Interviewer: The target is thiamine-phosphate synthase from Nitrospinota: MKGYGNPESQVENPPDPHPLENFRLYIITDRHLLPEQQFLPAVESALRGGARAIQVREKDLSPADLLALARRLRELTRTYGARLLINDRADIAVMAEADGVHLTEASAPAGEVRKRFPGLLIGVSTHSQEKAREAEEQGADFITFGPVFDTPSKREYGPPLGLERLREVARCVRLPVLGLGGIKKTQAASVREQGAFGVALISGIWNSLDIQQETFEYLRILSEVTHS

The starting binder is a nanobody, numbered sequentially along its chain: QVQLVESGGGMVQPGGSLRLSCAASGFTISSYSLSWVRRAPGKGPEWVSYIYSFSDLTLYADSVKGRFTISRDNAKNTLYLQMNSLKPEDTALYYCARDNGGGGGMAYWGQGTQVTVSS

Structure prediction before any mutation:
């Protein structure tokens, strides 16, 4: 051993990042809000703005077309170190090498999905405290809770749940809670003030004139410790 | 317009069989994963079974494994639940459900079909 005593060999990899470190802003796709040729550039603009958690939610794609889109988005999100989740379709999430699946009211329960697909992050859409507790008990990694504010797409299903219900849910479960539904930039701080981990958005990003800048501004607001 | 119409329910003795149907319109069932859910008298909704759209993998609640089989016929745009070895505790209103695409997590439901298992 010329030149030194005991070499310090670091054989352990650094700890993996917390799976949800990037989920302050959770962006849900809706390609119909964009011209077809602008969809992937728009997603990249959000990633350039700092988005690191994307859900593929494209209701009308065939399974084969959804897998193809998910694979293209996987390549793009991998470039930025972002998490990719697939709506409902845990089998497609595995085939596309996505990070997770987002389950809904009609999906299999999180506990069953965990057993069958143990490597996936699991998010769950919830609309009540009871369902939020159930999702936690079944081993979900995070939930969305909403709609928090009025949104045209959800008016036929009843009134928005509001900030008070969001606060109650955020206090009753330990897992991260993301507010969803009608959350404008001016309201994002109020959502965090209730104890939500972050927000989930659809149209609030894709309808923006400058997606990169809008994404940056949401993240700045959501990352600040609440002071108002 | 998305519609789901369940049928095939009825009265049956314990140990009997029924096949439920869920006729879908306004969408192609091969493009969506689908569920069966039931509501027994005085109880909340209970998930029964699930079929994935791409892989055709199936999942079942422990209470029905080995007795119930979920399947679909893409040409008829119809989901099925074959129920064998029926027990009185299977008495419920049975619904099929489709996910409405994730953002709010809400589902489309049918009207339900009643299954009654009694001697």
């Amino acid at each position: 051993m010329k030149g030194y005593g005991n070499p310090e060999s670091q054989v352990e990899n650094p700890p993996d990042p917390h799976p949800l470190e990037n989920f302050r802003l959770y962006i849900i796709t809706d390609r119909h809000l964009l011209p077809e040729q602008q969809f992937l550039p728009a997603v990249e603009s959000a990633l350039r703005g700092g988005a690191r958690a994307i859900q593929v939610r494209e209701k009308d794609l065939s399974p084969a077309d959804l897998l193809a889109l998910a694979r293209r988005l996987r390549e793009l999100t991998r470039t930025y170190g972002a998490r990719l989740l697939i709506n409902d379709r845990a089998d497609i999430a595995v085939m596309a090498e996505a990070d997770g699946v987002h389950l809904t009211e009609a999906s299999a329960p999180a506990g069953e999905v965990r057993k069958r697909f143990p490597g996936l992050l699991i998010g769950v859409s919830t609309h009540s405290q009871e369902k939020a507790r159930e999702a936690e008990e079944q081993g979900a990694d995070f939930i969305t809770f909403g709609p928090v504010f009025d949104t045209p797409s959800k008016r036929e299903y009843g009134p928005p749940l509001g900030l008070e219900r969001l606060r109650e849910v955020a206090r009753c479960v330990r897992l991260p809670v993301l507010g969803l539904g009608g959350i404008k930039k001016t309201q994002a701080a109020s959502v965090r003030e209730q104890g939500a981990f972050g927000v989930a958005l659809i149209s609030g990003i894709w309808n923006s004139l400058d997606i990169q800048q809008e994404t940056f501004e949401y993240l700045r607001i959501l990352s600040e410790v609440t002071h108002s | 317009q998305v519609q789901l119409v369940e049928s095939g329910g009825g009265m049956v003795q314990p140990g009997g069989s029924l096949r439920l149907s869920c006729a879908a319109s306004g969408f192609t069932i091969s493009s969506y994963s689908l569920s069966w859910v039931r509501r027994a008298p005085g109880k909340g909704p209970e998930w029964v079974s699930y079929i994935y759209s791409f892989s055709d993998l199936t999942l079942y609640a422990d209470s029905v494994k080995g007795r119930f089989t979920i399947s679909r016929d893409n040409a008829k745009n119809t989901l099925y639940l074959q129920m064998n070895s029926l027990k009185p505790e299977d008495t419920a209103l049975y619904y099929c459900a489709r996910d409405n695409g994730g953002g709010g997590g809400m589902a489309y439901w049918g009207q339900g079909t009643q299954v009654t298992v009694s001697s």

Designer: Every structure and every effect on binding here is a computational prediction, not a measurement.

Interviewer: What does D99G/G104R do to the binder?

Designer: Computed binding goes down. In the parent's CDR3, Asp99 hydrogen-bonds to target Thr104, and the Gly104 backbone to target His127. The mutant has no reliable pose, so either the lost aspartate or the added arginine could be responsible.

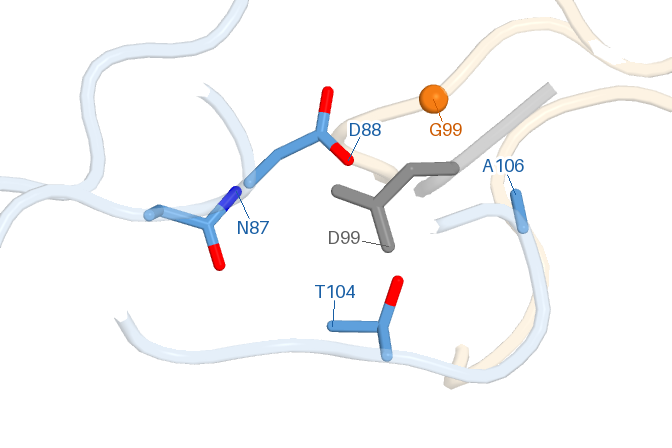
D99G near target Asp88, Thr104 and Ala106, with the old side chain gray, the new orange and target residues blue. These views use one predicted model apiece and draw its polar contacts as dashes; a bond that most other predictions lack is treated as absent in the text.

Interviewer: And S33W/Y50H?

Designer: It is computed to be unfavorable. Ser33 in CDR1 only grazes target Asp88 and Arg89, while Tyr50 in CDR2 hydrogen-bonds to target Asp88 and rests against Ser107 and Ala108. The mutant's placement is uncertain, but tryptophan may be too large, or histidine too short to replace tyrosine.

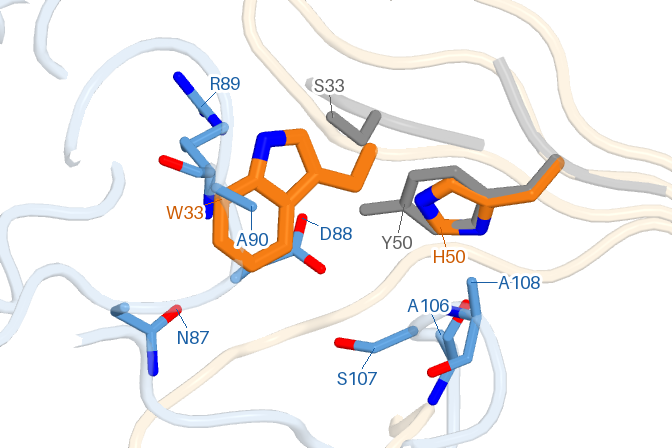
S33W/Y50H overlaid on the parent's pose, near target Asp88, Arg89 and Ala108.

Interviewer: What about L57I?

Designer: Computed binding goes up, and this becomes the parent. In CDR2, Leu57 touches target Phe117, whereas isoleucine reaches both Phe117 and Arg116. Its different branching probably suits that surface, although binder Phe54 loses contact with target Ile92, and binder Ala107 loses a backbone hydrogen bond to target Glu105.

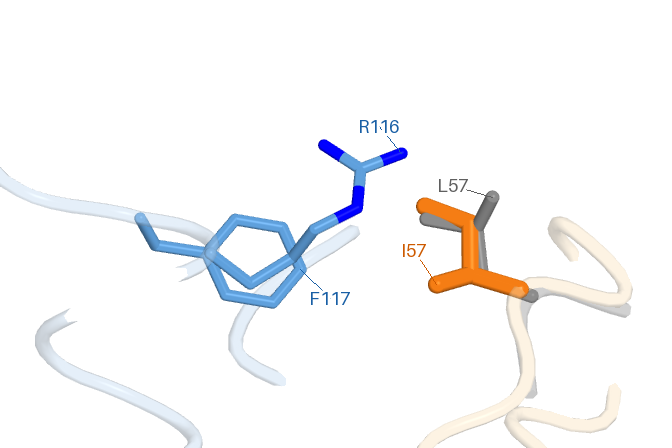
L57I beside target Arg116 and Phe117.

Interviewer: How does Y50F/L59D fare?

Designer: Computed binding drops sharply, and no dependable pose emerges. Phenylalanine lacks the hydroxyl that Tyr50 offers target Asp88, and aspartate puts a charge where Leu59, also in CDR2, lies against target Arg116. That contact may rely on arginine's hydrocarbon stem, but the two effects can't be separated.

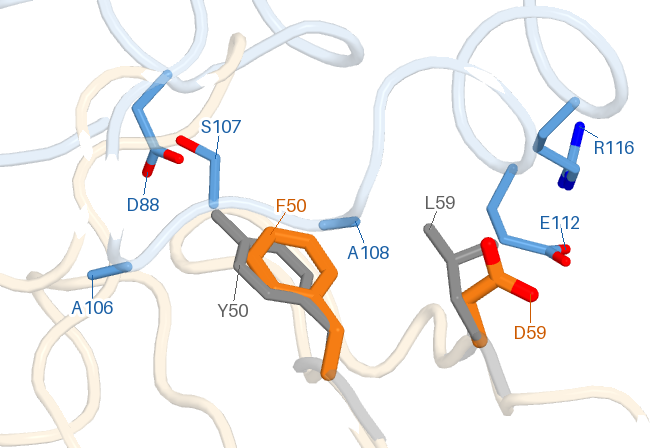
Y50F/L59D overlaid on the parent's pose, near target Asp88, Glu112 and Arg116.

Interviewer: What happens with S33D/G104A?

Designer: The pair is computed to be strongly unfavorable, with the pose unresolved. Binder Asp33 might repel target Asp88, and alanine might restrict the turn that lets the binder's Gly104 backbone bond to target His127.

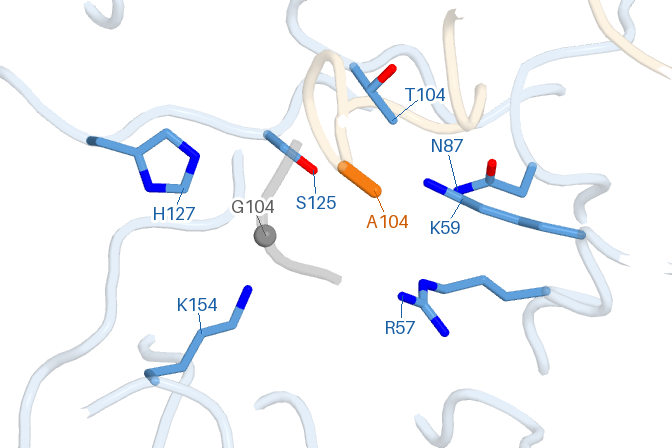
G104A overlaid on the parent's pose, near target Thr104 and His127.

Interviewer: And I57K/L59K?

Designer: Computed binding falls steeply. The parent's two aliphatic side chains together cover target Arg116 and Phe117. The mutant can't be placed with confidence, but two lysines would plausibly spoil that hydrophobic packing and repel the arginine.

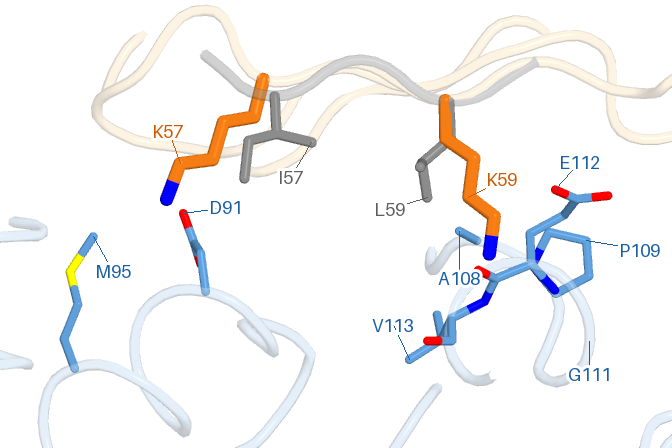
I57K/L59K overlaid on the parent's pose, near target Asp91, Pro109 and Glu112.

Interviewer: What about S30V/S33D in CDR1?

Designer: Computed binding goes far down. The binder's serines make only glancing contact, Ser30 with target Pro63 and Ser33 with target Asp88 and Arg89, yet the mutant has no settled pose. Both mutants containing Asp33 fare badly, which fits repulsion from target Asp88, though neither isolates it.

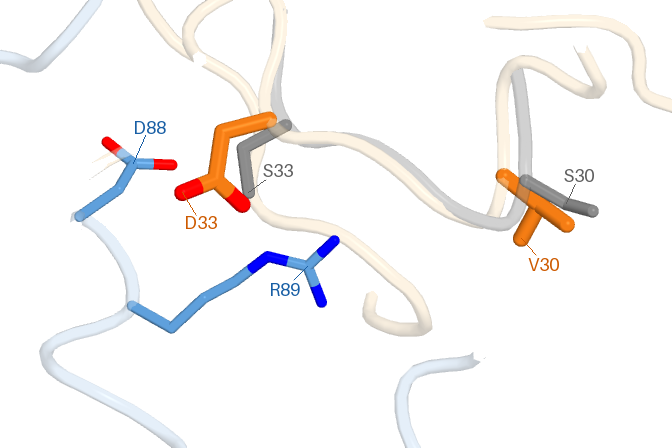
S30V/S33D overlaid on the parent's pose, near target Asp88 and Arg89.

Interviewer: How does S55T/D99T compare?

Designer: It is computed to be favorable and becomes the parent. In CDR2, Thr55 keeps serine's side-chain hydrogen bond and packing with target Asp91, though not the backbone bond. Binder position 99 trades a salt bridge to target Lys59 and a hydrogen bond to Thr104 for packing against Ala106. Elsewhere, binder Ser53 gains a backbone bond to target Arg89, while binder Tyr32 and Ser35 lose their bonds to target Lys59 and Ala106. A less polar position 99 may help, but the credit can't be divided.

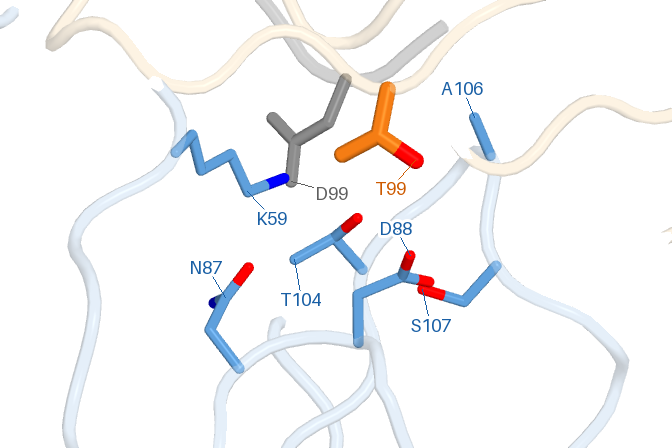
D99T near target Lys59, Thr104 and Ala106.

Interviewer: What does G103Y/G104R do?

Designer: It sends computed binding down sharply. Binder Gly103 skims target Arg57, Glu156 and Tyr157, and the binder's Gly104 backbone now bonds to that tyrosine. With no trustworthy pose for the mutant, I can only infer that two large side chains crowd the loop.

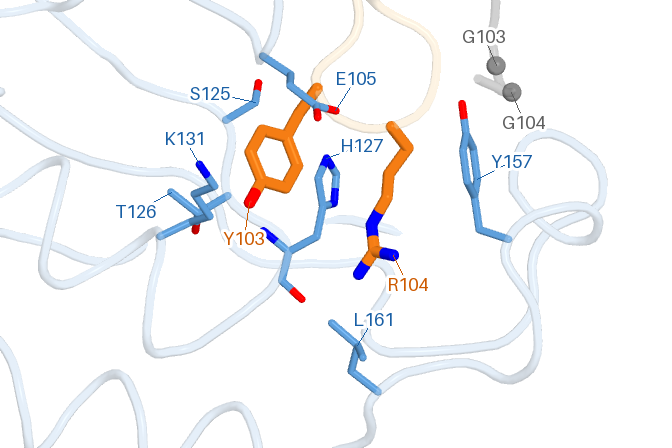
G103Y/G104R overlaid on the parent's pose, near target Glu105, His127 and Tyr157.

Interviewer: And T99Y/G101Y?

Designer: This is computed to be highly unfavorable. The parent's Thr99 sits against target Ala106, with Gly101 brushing target Lys59. The mutant docks differently, with Tyr99 on target Pro19 and Tyr101 on target Gly81 and Arg83, suggesting that the original site can't accommodate one or both rings.

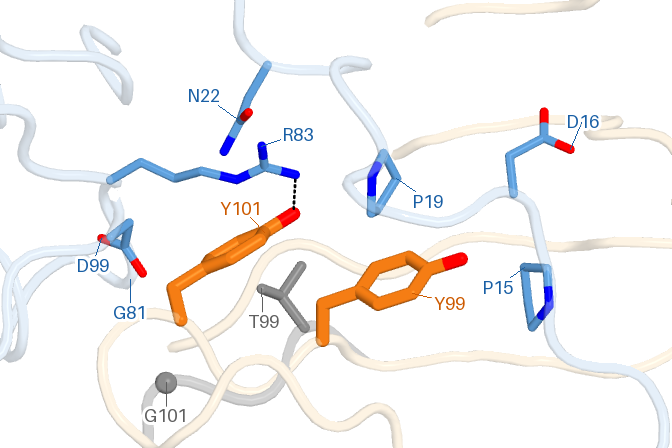
T99Y/G101Y with the parent overlaid on the new pose, near target Pro19, Gly81 and Arg83.

Interviewer: What about Y50I/G104V?

Designer: Computed binding goes down a long way, leaving no clear pose. Isoleucine can't reproduce the hydrogen bond from binder Tyr50 to target Asp88, and branched valine may distort the binder backbone that bonds to target Tyr157. Either could account for it.

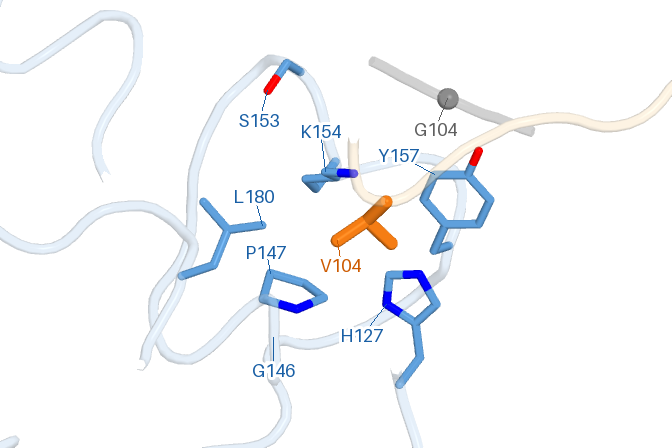
G104V overlaid on the parent's pose, near target His127, Lys154 and Tyr157.

Interviewer: How does G101Q/G104S fare?

Designer: Computed binding goes up sharply, making this the parent. The new side chains explain little: Gln101 lightly touches target Lys59, as glycine does, plus Asp60 and Leu61. Binder Ser104 gives up the bond to target Tyr157 and only grazes Lys59, Thr104 and Ala106. Between them, however, the binder's backbone gains hydrogen bonds, from Gly102 to target Asn87 and from Gly103 to target Thr104 and Ala106. The pair seems to reseat the loop.

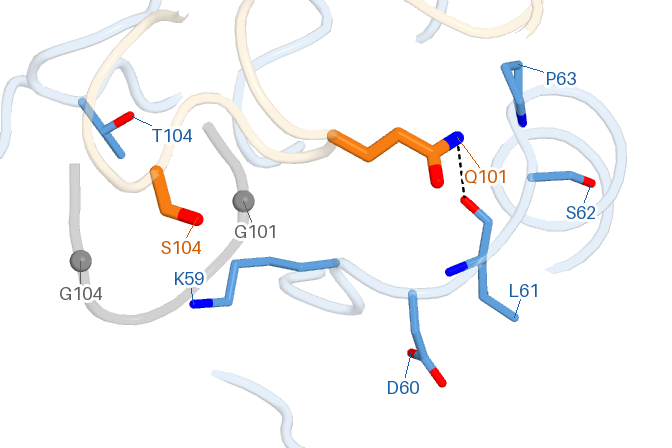
G101Q/G104S with the parent overlaid on the new pose, near target Lys59, Asp60 and Thr104.

Interviewer: What happens with S31D/T99I?

Designer: It is computed to be favorable, and both substitutions carry forward. Position 31 in CDR1 has no consistent target contact before or after. Binder Ile99 rests on target Ala106 as threonine does, and the binder's Gly102 backbone gains a bond to target Thr104. A fully nonpolar side chain may better suit alanine's methyl group, though Asp31 could also contribute.

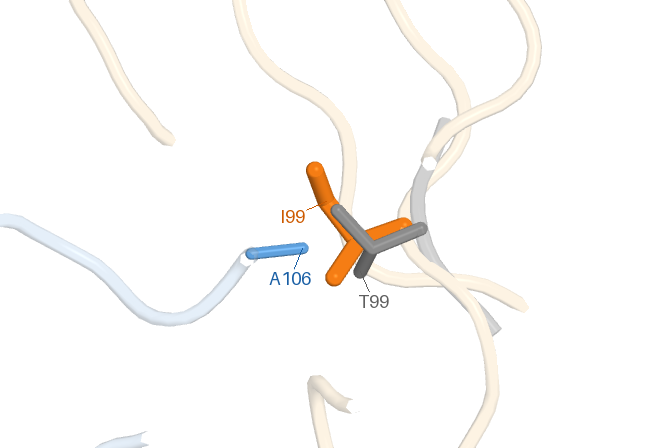
T99I beside target Ala106.

Interviewer: And I99R/G103D?

Designer: Computed binding drops heavily. Binder Arg99 still touches target Ala106, and Asp103 forms a salt bridge with target Arg57. But the backbone bonds from binder position 103 to target Thr104 and Ala106 disappear, as does the one from Gly102 to target Asn87. The salt bridge apparently can't compensate.

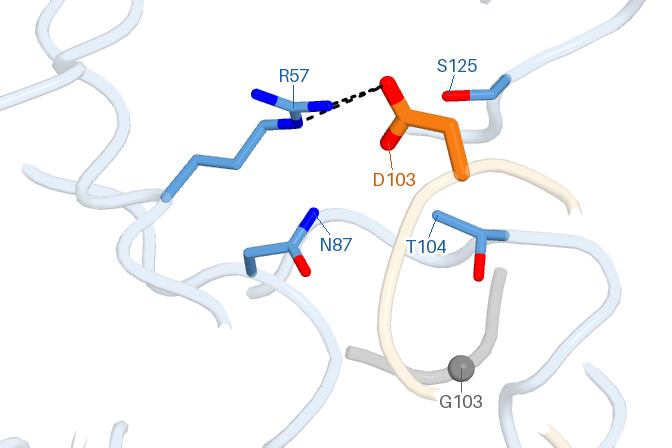
G103D with the parent overlaid on the new pose, near target Arg57, Asn87 and Thr104.

Interviewer: What about F54W/T55M?

Designer: That is computed to be very unfavorable. In the parent's CDR2, Phe54 lies against target Pro63 and Ala64, and Thr55 hydrogen-bonds to target Asp91. The mutant's position is uncertain, but methionine has no hydroxyl for that bond, and tryptophan may be too broad for the patch.

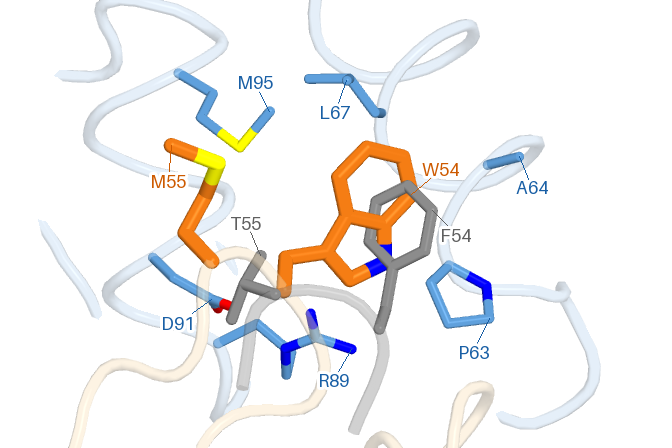
F54W/T55M near target Pro63, Ala64 and Asp91.

Interviewer: How does Y52K/I99L compare?

Designer: Computed binding goes down greatly, without a convincing pose. Tyr52 in CDR2 spreads across target Arg89, Asp91 and Phe117, and a flexible, charged lysine probably can't replace that flat ring. Binder Leu99 might also fit target Ala106 less well than isoleucine.

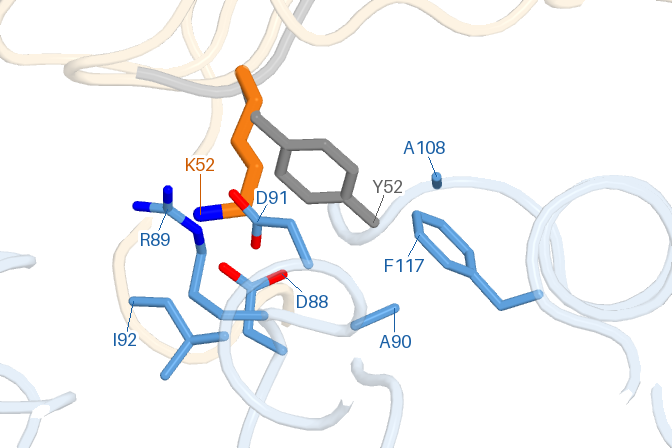
Y52K overlaid on the parent's pose, near target Arg89, Asp91 and Phe117.

Interviewer: What does G103F do?

Designer: On its own, it is computed to be strongly unfavorable. Binder Phe103 reaches target Tyr157, and Gln101 gains hydrogen bonds to target Lys59 and Asp88. However, binder positions 102 and 103 lose their backbone bonds to target Asn87, Thr104 and Ala106. As with the Asp103 mutant, a side chain here appears to dislodge the loop.

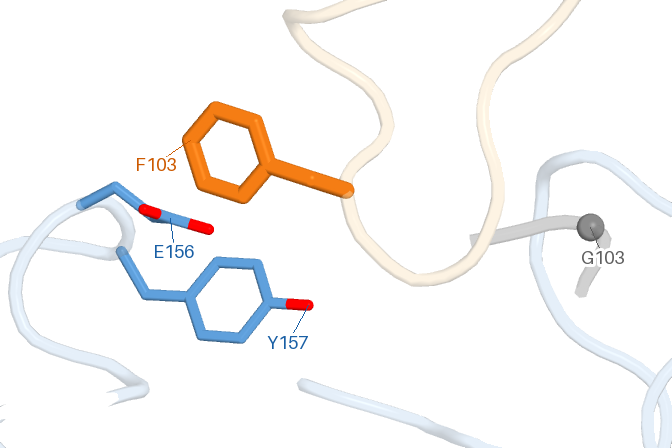
G103F with the parent overlaid on the new pose, near target Glu156 and Tyr157.

Interviewer: Which design comes out best overall?

Designer: The one carrying S31D/S55T/L57I/D99I/G101Q/G104S. Its computed binding is far above the starting design's, and its interface is confidently predicted. Its sequence is: QVQLVESGGGMVQPGGSLRLSCAASGFTISDYSLSWVRRAPGKGPEWVSYIYSFTDITLYADSVKGRFTISRDNAKNTLYLQMNSLKPEDTALYYCARINQGGSGMAYWGQGTQVTVSS

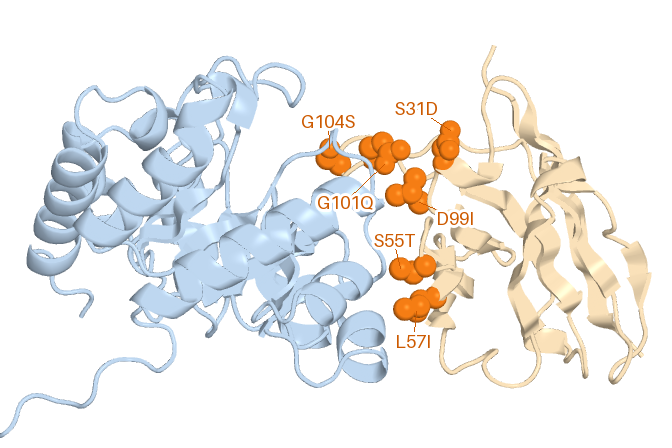
The final complex, with the target pale blue, the binder pale orange and side chains that differ from the start as orange spheres.

Interviewer: So what does this target want from a binder?

Designer: The predictions favor an aromatic CDR2, with Tyr50 on target Ala108, Tyr52 across target Arg89, Asp91 and Phe117, and Phe54 on target Pro63 and Ala64. Small hydroxyl side chains supply hydrogen bonds, Ser53 to target Arg89 and Thr55 to target Asp91. Aliphatic residues suit binder positions 57 and 59, near target Arg116. From the framework, Trp47 covers target Pro109 and Glu112, and Asp62 pairs with target Lys115, despite sitting near the like-charged Glu112.

In CDR3, they favor isoleucine at 99 against target Ala106, and glycines at 102 and 103, whose backbones bond to target Asn87, Thr104 and Ala106. Binder Gln101 and Ser104 flank those glycines, with the serine bonding to target Lys59 and Thr104 in the final model.

The clearest thing to avoid is a bulky side chain at binder position 103. With less certainty, since those substitutions come in pairs, the predictions also disfavor aspartate at 33, charges at 57 and 59, replacing the CDR2 aromatics, and crowding CDR3 with tyrosine or arginine.